# Designing a minibinder for an Austropuccinia psidii protein

The surface our binder covers takes in an exposed strand edge, a neighbouring helix with hydrophobic side chains, a loop, and a second helical stretch bearing lysine and tyrosine. It belongs to a reverse transcriptase RNase H-like domain-containing protein from Austropuccinia psidii MF-1.

Target sequence: MTVDRVKAFESLKEALTTAPLLLMPDFKLPFKLYIDASGDGLGAALHQVQIINDKPVERPICFISRKIKPTEARYGASQMECLCLVWALEKLNYSLEGCVFEVITDCTDVKSLLNMKTPNRHMLRWQIAIQEHRSNMTIVHKNADGLSR

Starting binder, a 93-residue miniprotein: SNPYSPLDIDNLKGRIRKLKGALKELEEQEEIAEHGDPEGTGNMNFAMIGFDENGRPVVITANSKDLEQVRKAKRLVEKQIEIAEKELKKKEQ

This is the structural model for those sequences.
């Protein structure tokens, strides 16, 4: 899944027109954090599945994005996605603190890179930066059925 | 009407915490918009669902390159915190 600034904004606007009173997140329910990195920038969208009229409805909650810095242009695709997760967790810490959530990524290597036992200096800093979220966070590759596969 | 009155105490506390986090982020973006980006942190876009001055749901947006947009978003978030904290005090009586 690609997180795009325009698509994320339009998704929030659409949510306002369908069920305004149901737009408030329920902090007892899990969140979904979509991350996507490209050569141009980083993006993250926070969603929550809520039960509306006995059916699950996925609702957008917020969106952040930024352009990459010149010093970040050297990262490969997998490293850029890891940076995106670290950045998103830092910026959304107040939203995610104490909450259970899934991280949805299209990069198969993010989970292994953030858990590798012999990280280089950059990866170690990133592993430390996400440490407070590890007990509440599950990293899922998009297009996977998650644990049922 | 007050968009926070239907929330139970736990969800209201959670919303206030998230609003305060958004305010802290908007304060950072305001600093960048006023004084530039000396640390090279880059332009950041932010969007969330909130409420306008009349209590109507809106998308609150901010971009650190647009000082007026950041200030408008900051004012809306500050007002929502005020309303939500007042409601919390009522529910905890």
């Amino acid at each position: 899944m690609t997180v795009d600034r325009v698509k994320a904004f339009e998704s929030l606007k659409e949510a306002l027109t369908t069920a305004p009173l149901l737009l408030m997140p329920d902090f007892k329910l899990p969140f979904k954090l979509y991350i996507d990195a490209s050569g141009d920038g980083l993006g993250a969208a926070l969603h929550q599945v809520q039960i509306i009229n006995d059916k699950p409805v996925e609702r957008p909650i917020c969106f952040i994005s930024r352009k990459i810095k010149p010093t970040e242009a050297r990262y490969g695709a997998s490293q850029m996605e890891c940076l995106c997760l670290v950045w998103a967790l830092e910026k959304l810490n107040y939203s995610l603190e104490g909450c259970v959530f899934e991280v949805i990524t299209d990069c198969t290597d993010v989970k292994s890179l953030l858990n590798m036992k012999t990280p280089n200096r950059h990866m170690l800093r990133w592993q430390i930066a996400i440490q407070e979220h590890r007990s509440n966070m599950t990293i899922v590759h998009k297009n996977a059925d998650g644990l049922s596969r | 009407s007050n968009p926070y009155s239907p929330l139970d105490i736990d969800n209201l506390k959670g919303r206030i915490r998230k609003l305060k986090g958004a305010l802290k982020e908007l304060e950072e973006q305001e600093e960048i918009a006023e004084h530039g980006d000396p640390e090279g942190t880059g332009n950041m876009n932010f969007a969330m669902i909130g409420f306008d001055e009349n209590g109507r749901p809106v998308v609150i947006t901010a971009n650190s390159k647009d000082l007026e947009q950041v200030r408008k978003a900051k004012r809306l978030v500050e007002k929502q915190i005020e309303i939500a904290e007042k409601e919390l005090k009522k529910k905890e009586q």

All the structures and binding effects here are computed predictions, not laboratory measurements. Each trial makes its mutations in the incumbent, the best binder so far, and is judged against it.

Trial 1. What does valine in place of Ala47, on the binder's first strand, do to binding? Result: It weakens predicted binding. Valine keeps alanine's backbone hydrogen bond to target Phe63 and adds contact with target Phe9, Leu12 and Phe63. However, binder Ile49 loses its backbone bond to target Ile61, suggesting that the extra bulk disturbs the pairing of the strands.

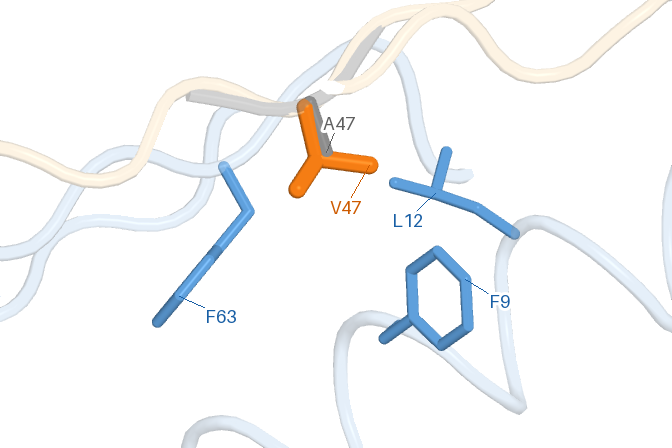
Valine in place of Ala47 beside target Phe9, Leu12 and Phe63, with the old side chain gray, the new one orange and target residues blue. The close-ups each come from a single predicted structure, whose polar contacts are dashed; the text goes by what most predictions agree on, which may be fewer bonds.

Trial 2. Does a variant with methionine in place of Tyr4, in the binder's opening loop, and glutamine in place of Asp10, in its first helix, outperform the incumbent? Result: Yes, it is predicted to, and it becomes the incumbent. Tyrosine lay against target Met24, whereas methionine finds no lasting partner. Glutamine rests against target Lys28, which aspartate only grazed. Neither mutation can be credited alone.

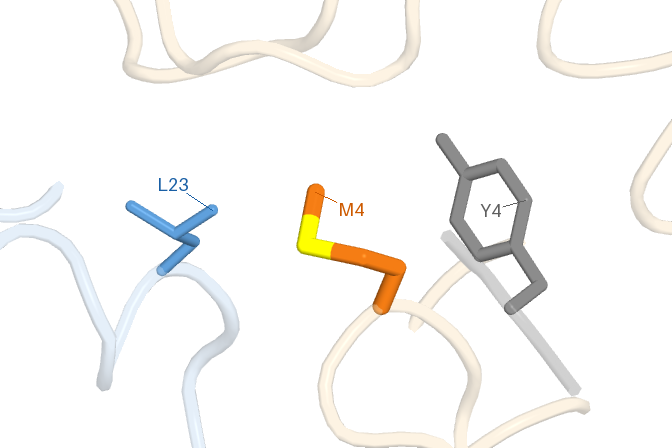
Methionine in place of Tyr4 near target Leu23, with the old binder laid onto the new pose.

Trial 3. Is a variant with arginine in place of Glu25 and asparagine in place of Glu28, both in the first helix, an improvement? Result: No, it is a large predicted step backward. Both glutamates formed salt bridges with target Lys91, and the variant cannot be placed reliably on the target. Removing their negative charge while adding a positive one is the likely cause, though each mutation's share is unknown.

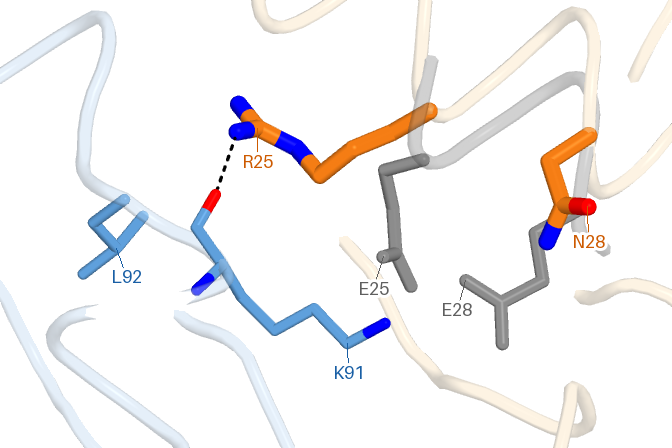
Arginine in place of Glu25 and asparagine in place of Glu28, with target Lys91 and Leu92.

Trial 4. How does proline in place of Ile49, on the first strand, affect the bound state? Result: The modelled bound state is destabilised. Isoleucine nestled against target Leu12 and Leu16 and made a backbone hydrogen bond to target Ile61. Proline touches target Leu16 and Leu23 but loses Leu12 and that bond, as might be expected of a residue with no amide hydrogen to donate.

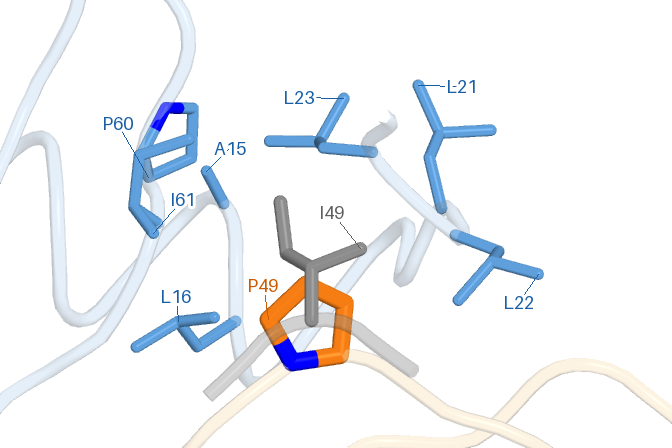
Proline in place of Ile49, with target residues including Leu16, Leu23 and Ile61.

Trial 5. Would leucine in place of Arg15, in the first helix, be a gain or a loss for binding? Result: A predicted gain, and the new incumbent carries it forward. Both side chains lie against target Met24, and binder Leu7 now regains its own contact there. A nonpolar side chain plausibly suits this greasy methionine better than a charged one.

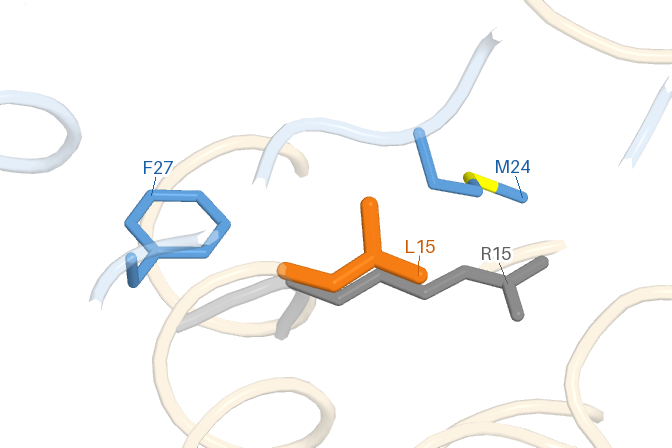
Leucine in place of Arg15 beside target Met24 and Phe27.

Trial 6. Consider glutamate in place of Gln10 and valine in place of Gly21, both in the first helix. Do they raise, lower or preserve binding? Result: They lower predicted binding. Glutamate only brushes target Lys28, despite their opposite charges. Where glycine skimmed target Tyr94, valine presses against target Leu92, Tyr94 and Ser95, and binder Lys24 loses its hold on Tyr94. Crowding is possible, but either mutation could be responsible.

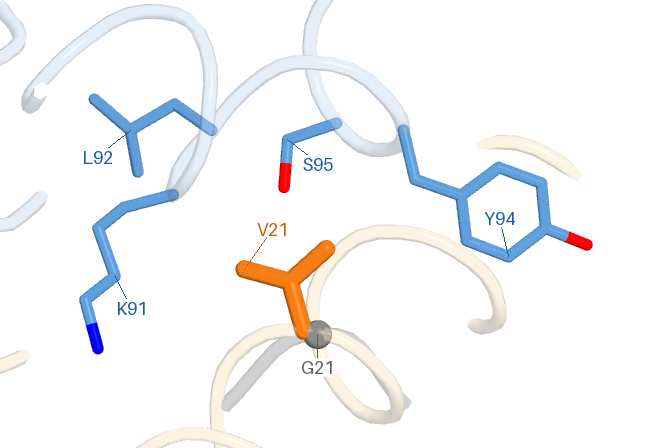
Valine in place of Gly21 beside target Lys91, Leu92, Tyr94 and Ser95.

Trial 7. What does glutamine in place of Asn45, on the first strand, do to binding? Result: Nothing notable; predicted binding holds steady and the incumbent stays. Glutamine gives up asparagine's contact with target Arg5 but keeps the hydrogen bonding to target Ser65, including the backbone link. Either amide seems able to serve here.

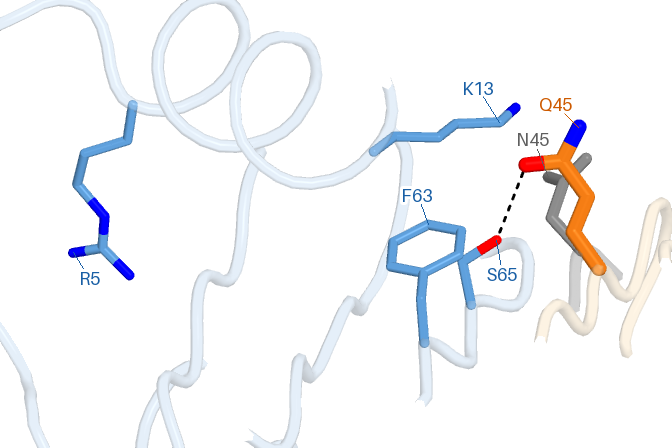
Glutamine in place of Asn45, with target Arg5, Lys13, Phe63 and Ser65.

Trial 8. Does a variant with aspartate in place of Asn63, on the binder's second strand, outperform the incumbent? Result: No, it is predicted to underperform. Neither side chain holds a lasting contact with the target. Binder Lys65 moves close to the like charge of target Lys67, but binder Asn43 gains a backbone bond to that same residue, so the contacts offer no clear explanation.

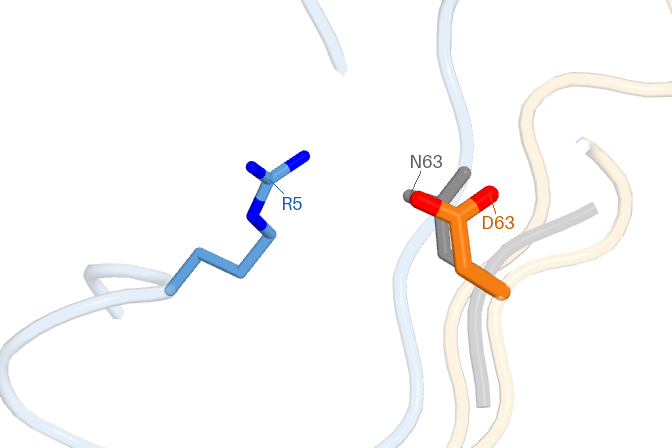
Aspartate in place of Asn63, with target Arg5.

Trial 9. Is tyrosine in place of Phe51, on the first strand, an improvement? Result: No, it is a predicted step backward. Phenylalanine sat against target Met24. Tyrosine instead meets target Arg59 and hydrogen bonds with the backbone at target Leu23 and Pro60. The binder shifts, pulling its Ile49 away from target Leu12 and Leu16. The new polar contacts apparently fail to repay the lost hydrophobic ones.

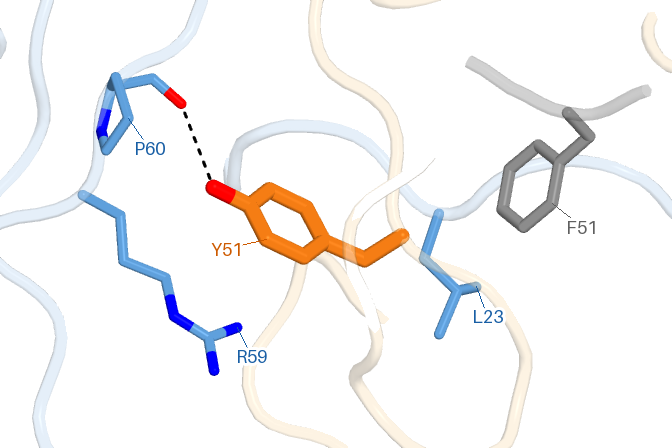
Tyrosine in place of Phe51 with target Leu23, Arg59 and Pro60, the old binder laid onto the new pose.

Trial 10. How does glycine in place of Pro57, on the second strand, affect the bound state? Result: The modelled bound state is essentially unaltered, so proline stays. Proline leaned on target Pro20 and Leu23, while glycine only grazes target Pro20 and Leu22. The ring's contacts appear to contribute little.

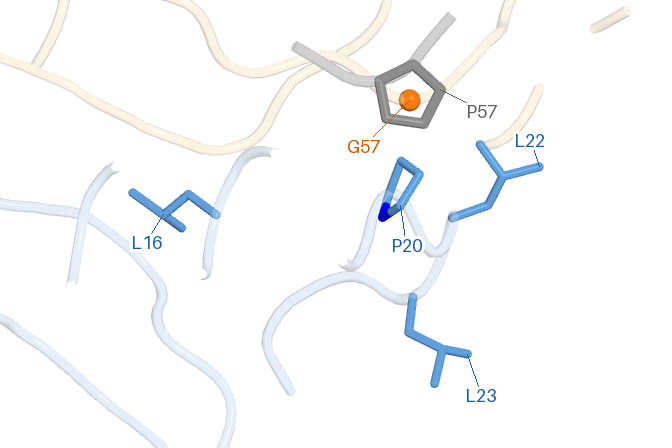
Glycine in place of Pro57, with target Leu16, Pro20, Leu22 and Leu23.

Trial 11. Would leucine in place of Phe51, with arginine in place of Val58 on the second strand, be a gain or a loss? Result: A predicted loss. Leucine keeps the contact with target Met24, and arginine, like valine, scarcely reaches target Leu16. These contacts neither explain the decline nor single out a mutation.

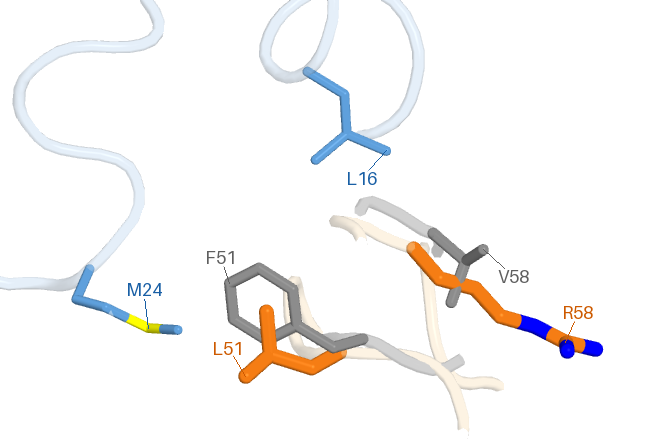
Leucine in place of Phe51 and arginine in place of Val58, with target Leu16 and Met24.

Trial 12. Consider valine in place of Arg17, in the first helix, and glutamate in place of Thr41, in a loop. Do they raise, lower or preserve binding? Result: They lower predicted binding. Arginine lightly touched target Phe27, Tyr94 and Glu97, whereas valine has no regular partner. Threonine lay against target Arg66 and Lys69, whereas glutamate only skims target Lys67. Both sites lose contact, so either may matter.

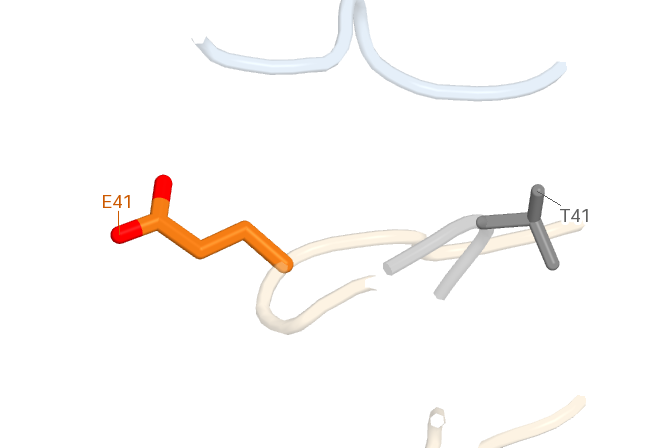
Glutamate in place of Thr41, with the old binder laid onto the new pose and no target residue near enough to draw.

Trial 13. What does tryptophan in place of Pro6, in the opening loop, do to binding? Result: Nothing notable in the prediction, and the mutation is not kept. Neither residue engages the target consistently, so the large ring presumably has nothing to grip.

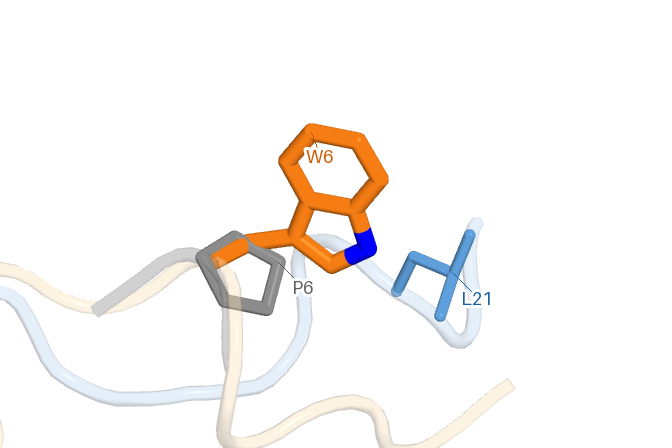
Tryptophan in place of Pro6, with target Leu21.

Trial 14. Does a variant with lysine in place of Phe46, on the first strand, outperform the incumbent? Result: No, it is predicted to underperform by a wide margin. Phenylalanine made only glancing contact with target Phe63 and Ile64, yet with lysine no dependable complex emerges. The ring may support the binder's own fold, or the charge may be unwelcome near target Arg66 and Lys91.

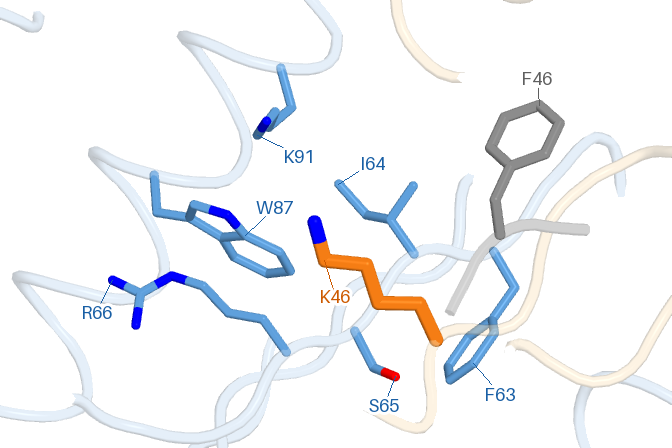
Lysine in place of Phe46 with target residues including Phe63, Ile64, Arg66 and Lys91, the variant laid onto the earlier design's pose.

Trial 15. Is alanine in place of Val59, on the second strand, an improvement? Result: No, it is a large predicted step backward. Valine fitted against target Leu12, Lys13 and Leu16, while alanine hardly reaches target Phe9 and Lys13. The binder shifts and its Ile49 loses target Leu12, which suggests that valine anchors the strands against this helix.

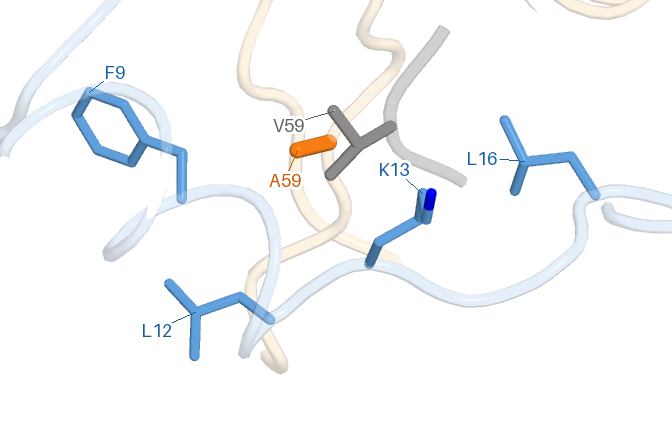
Alanine in place of Val59 beside target Phe9, Leu12, Lys13 and Leu16.

Trial 16. How does leucine in place of Pro57 affect the bound state? Result: The modelled bound state is destabilised. Leucine trades proline's contacts with target Pro20 and Leu23 for target Leu22 and Met24, and binder Leu7 loses Met24. Since glycine was tolerated, intruding bulk is a likelier cause than the missing proline.

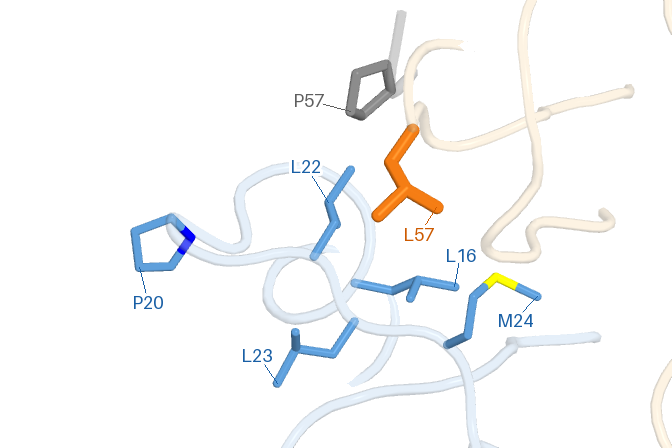
Leucine in place of Pro57, with target residues including Pro20, Leu22, Leu23 and Met24.

Trial 17. Would tyrosine in place of Gly21 be a gain or a loss for binding? Result: A large predicted loss. Where glycine only skimmed target Tyr94, the ring meets target Lys91, Leu92 and Tyr94 and hydrogen bonds to the backbone of target Glu90 and Lys91. Binder Lys24 loses Tyr94, as in the variant containing valine here, and binder Lys18 loses target Pro25. The helix probably needs the close approach that glycine allows.

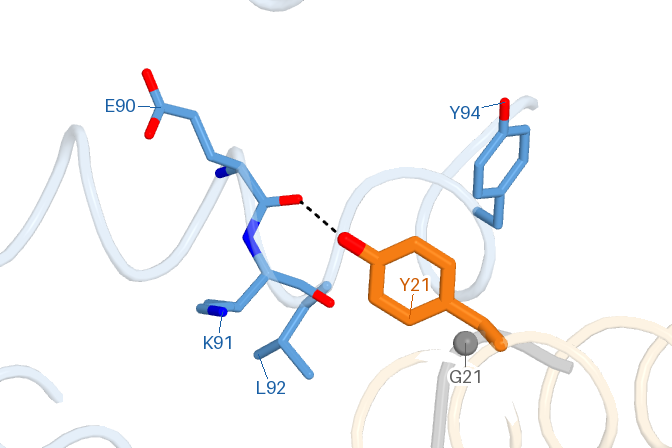
Tyrosine in place of Gly21 beside target Glu90, Lys91, Leu92 and Tyr94.

Trial 18. Consider leucine in place of Lys18, in the first helix. Does it raise, lower or preserve binding? Result: It raises predicted binding, and the variant becomes the incumbent. Lysine touched target Pro25, Phe27 and Ile61. Leucine keeps only Phe27, while binder Arg17 gains a hydrogen bond to the backbone of target Glu97. Taking a charge out of nonpolar surroundings may outweigh the lost contacts.

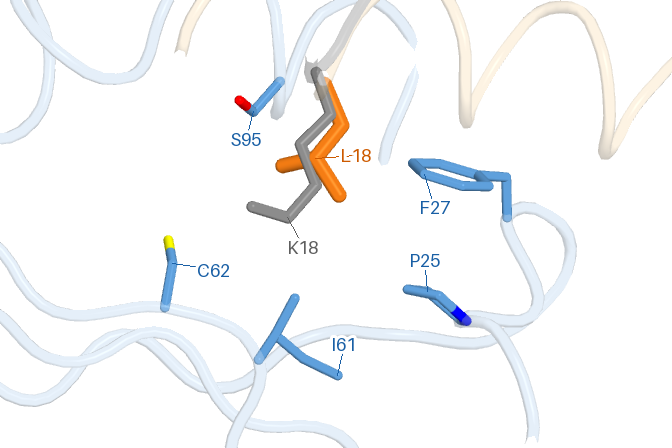
Leucine in place of Lys18, with target residues including Pro25, Phe27 and Ile61.

That variant is the best overall. It carries Met4, Gln10, Leu15 and Leu18, has a confidently modelled interface, and is predicted to bind far better than the starting design.

Final sequence: SNPMSPLDIQNLKGLIRLLKGALKELEEQEEIAEHGDPEGTGNMNFAMIGFDENGRPVVITANSKDLEQVRKAKRLVEKQIEIAEKELKKKEQ

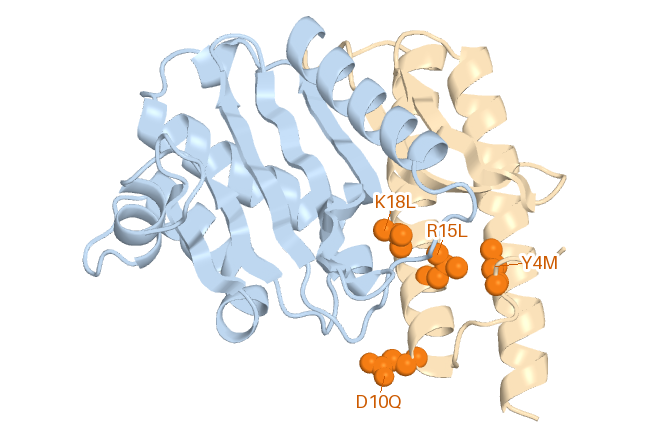
The final complex, with the target pale blue, the binder pale orange and side chains that differ from the start as orange spheres.

So what does this target want from a binder? The predictions favor a strand paired with target Ile61, Phe63 and Ser65, with a backbone donor at binder position 49, a small side chain at 47 and either amide at 45. They favor branched hydrophobic side chains, binder Ile49 and Val59, against target Leu12 and Leu16, and the retention of binder Phe46 and Phe51. Along the binder's helix, they favor leucines at 15 and 18 facing target Met24 and Phe27, and glutamates at 25 and 28 facing target Lys91.

The predictions argue against bulk at binder positions 21, 47 and 57, proline at 49, lysine at 46, tyrosine at 51 and alanine at 59. Across these trials, they favor side chains that match the local chemistry and leave the existing fit intact over those that simply touch more of the target.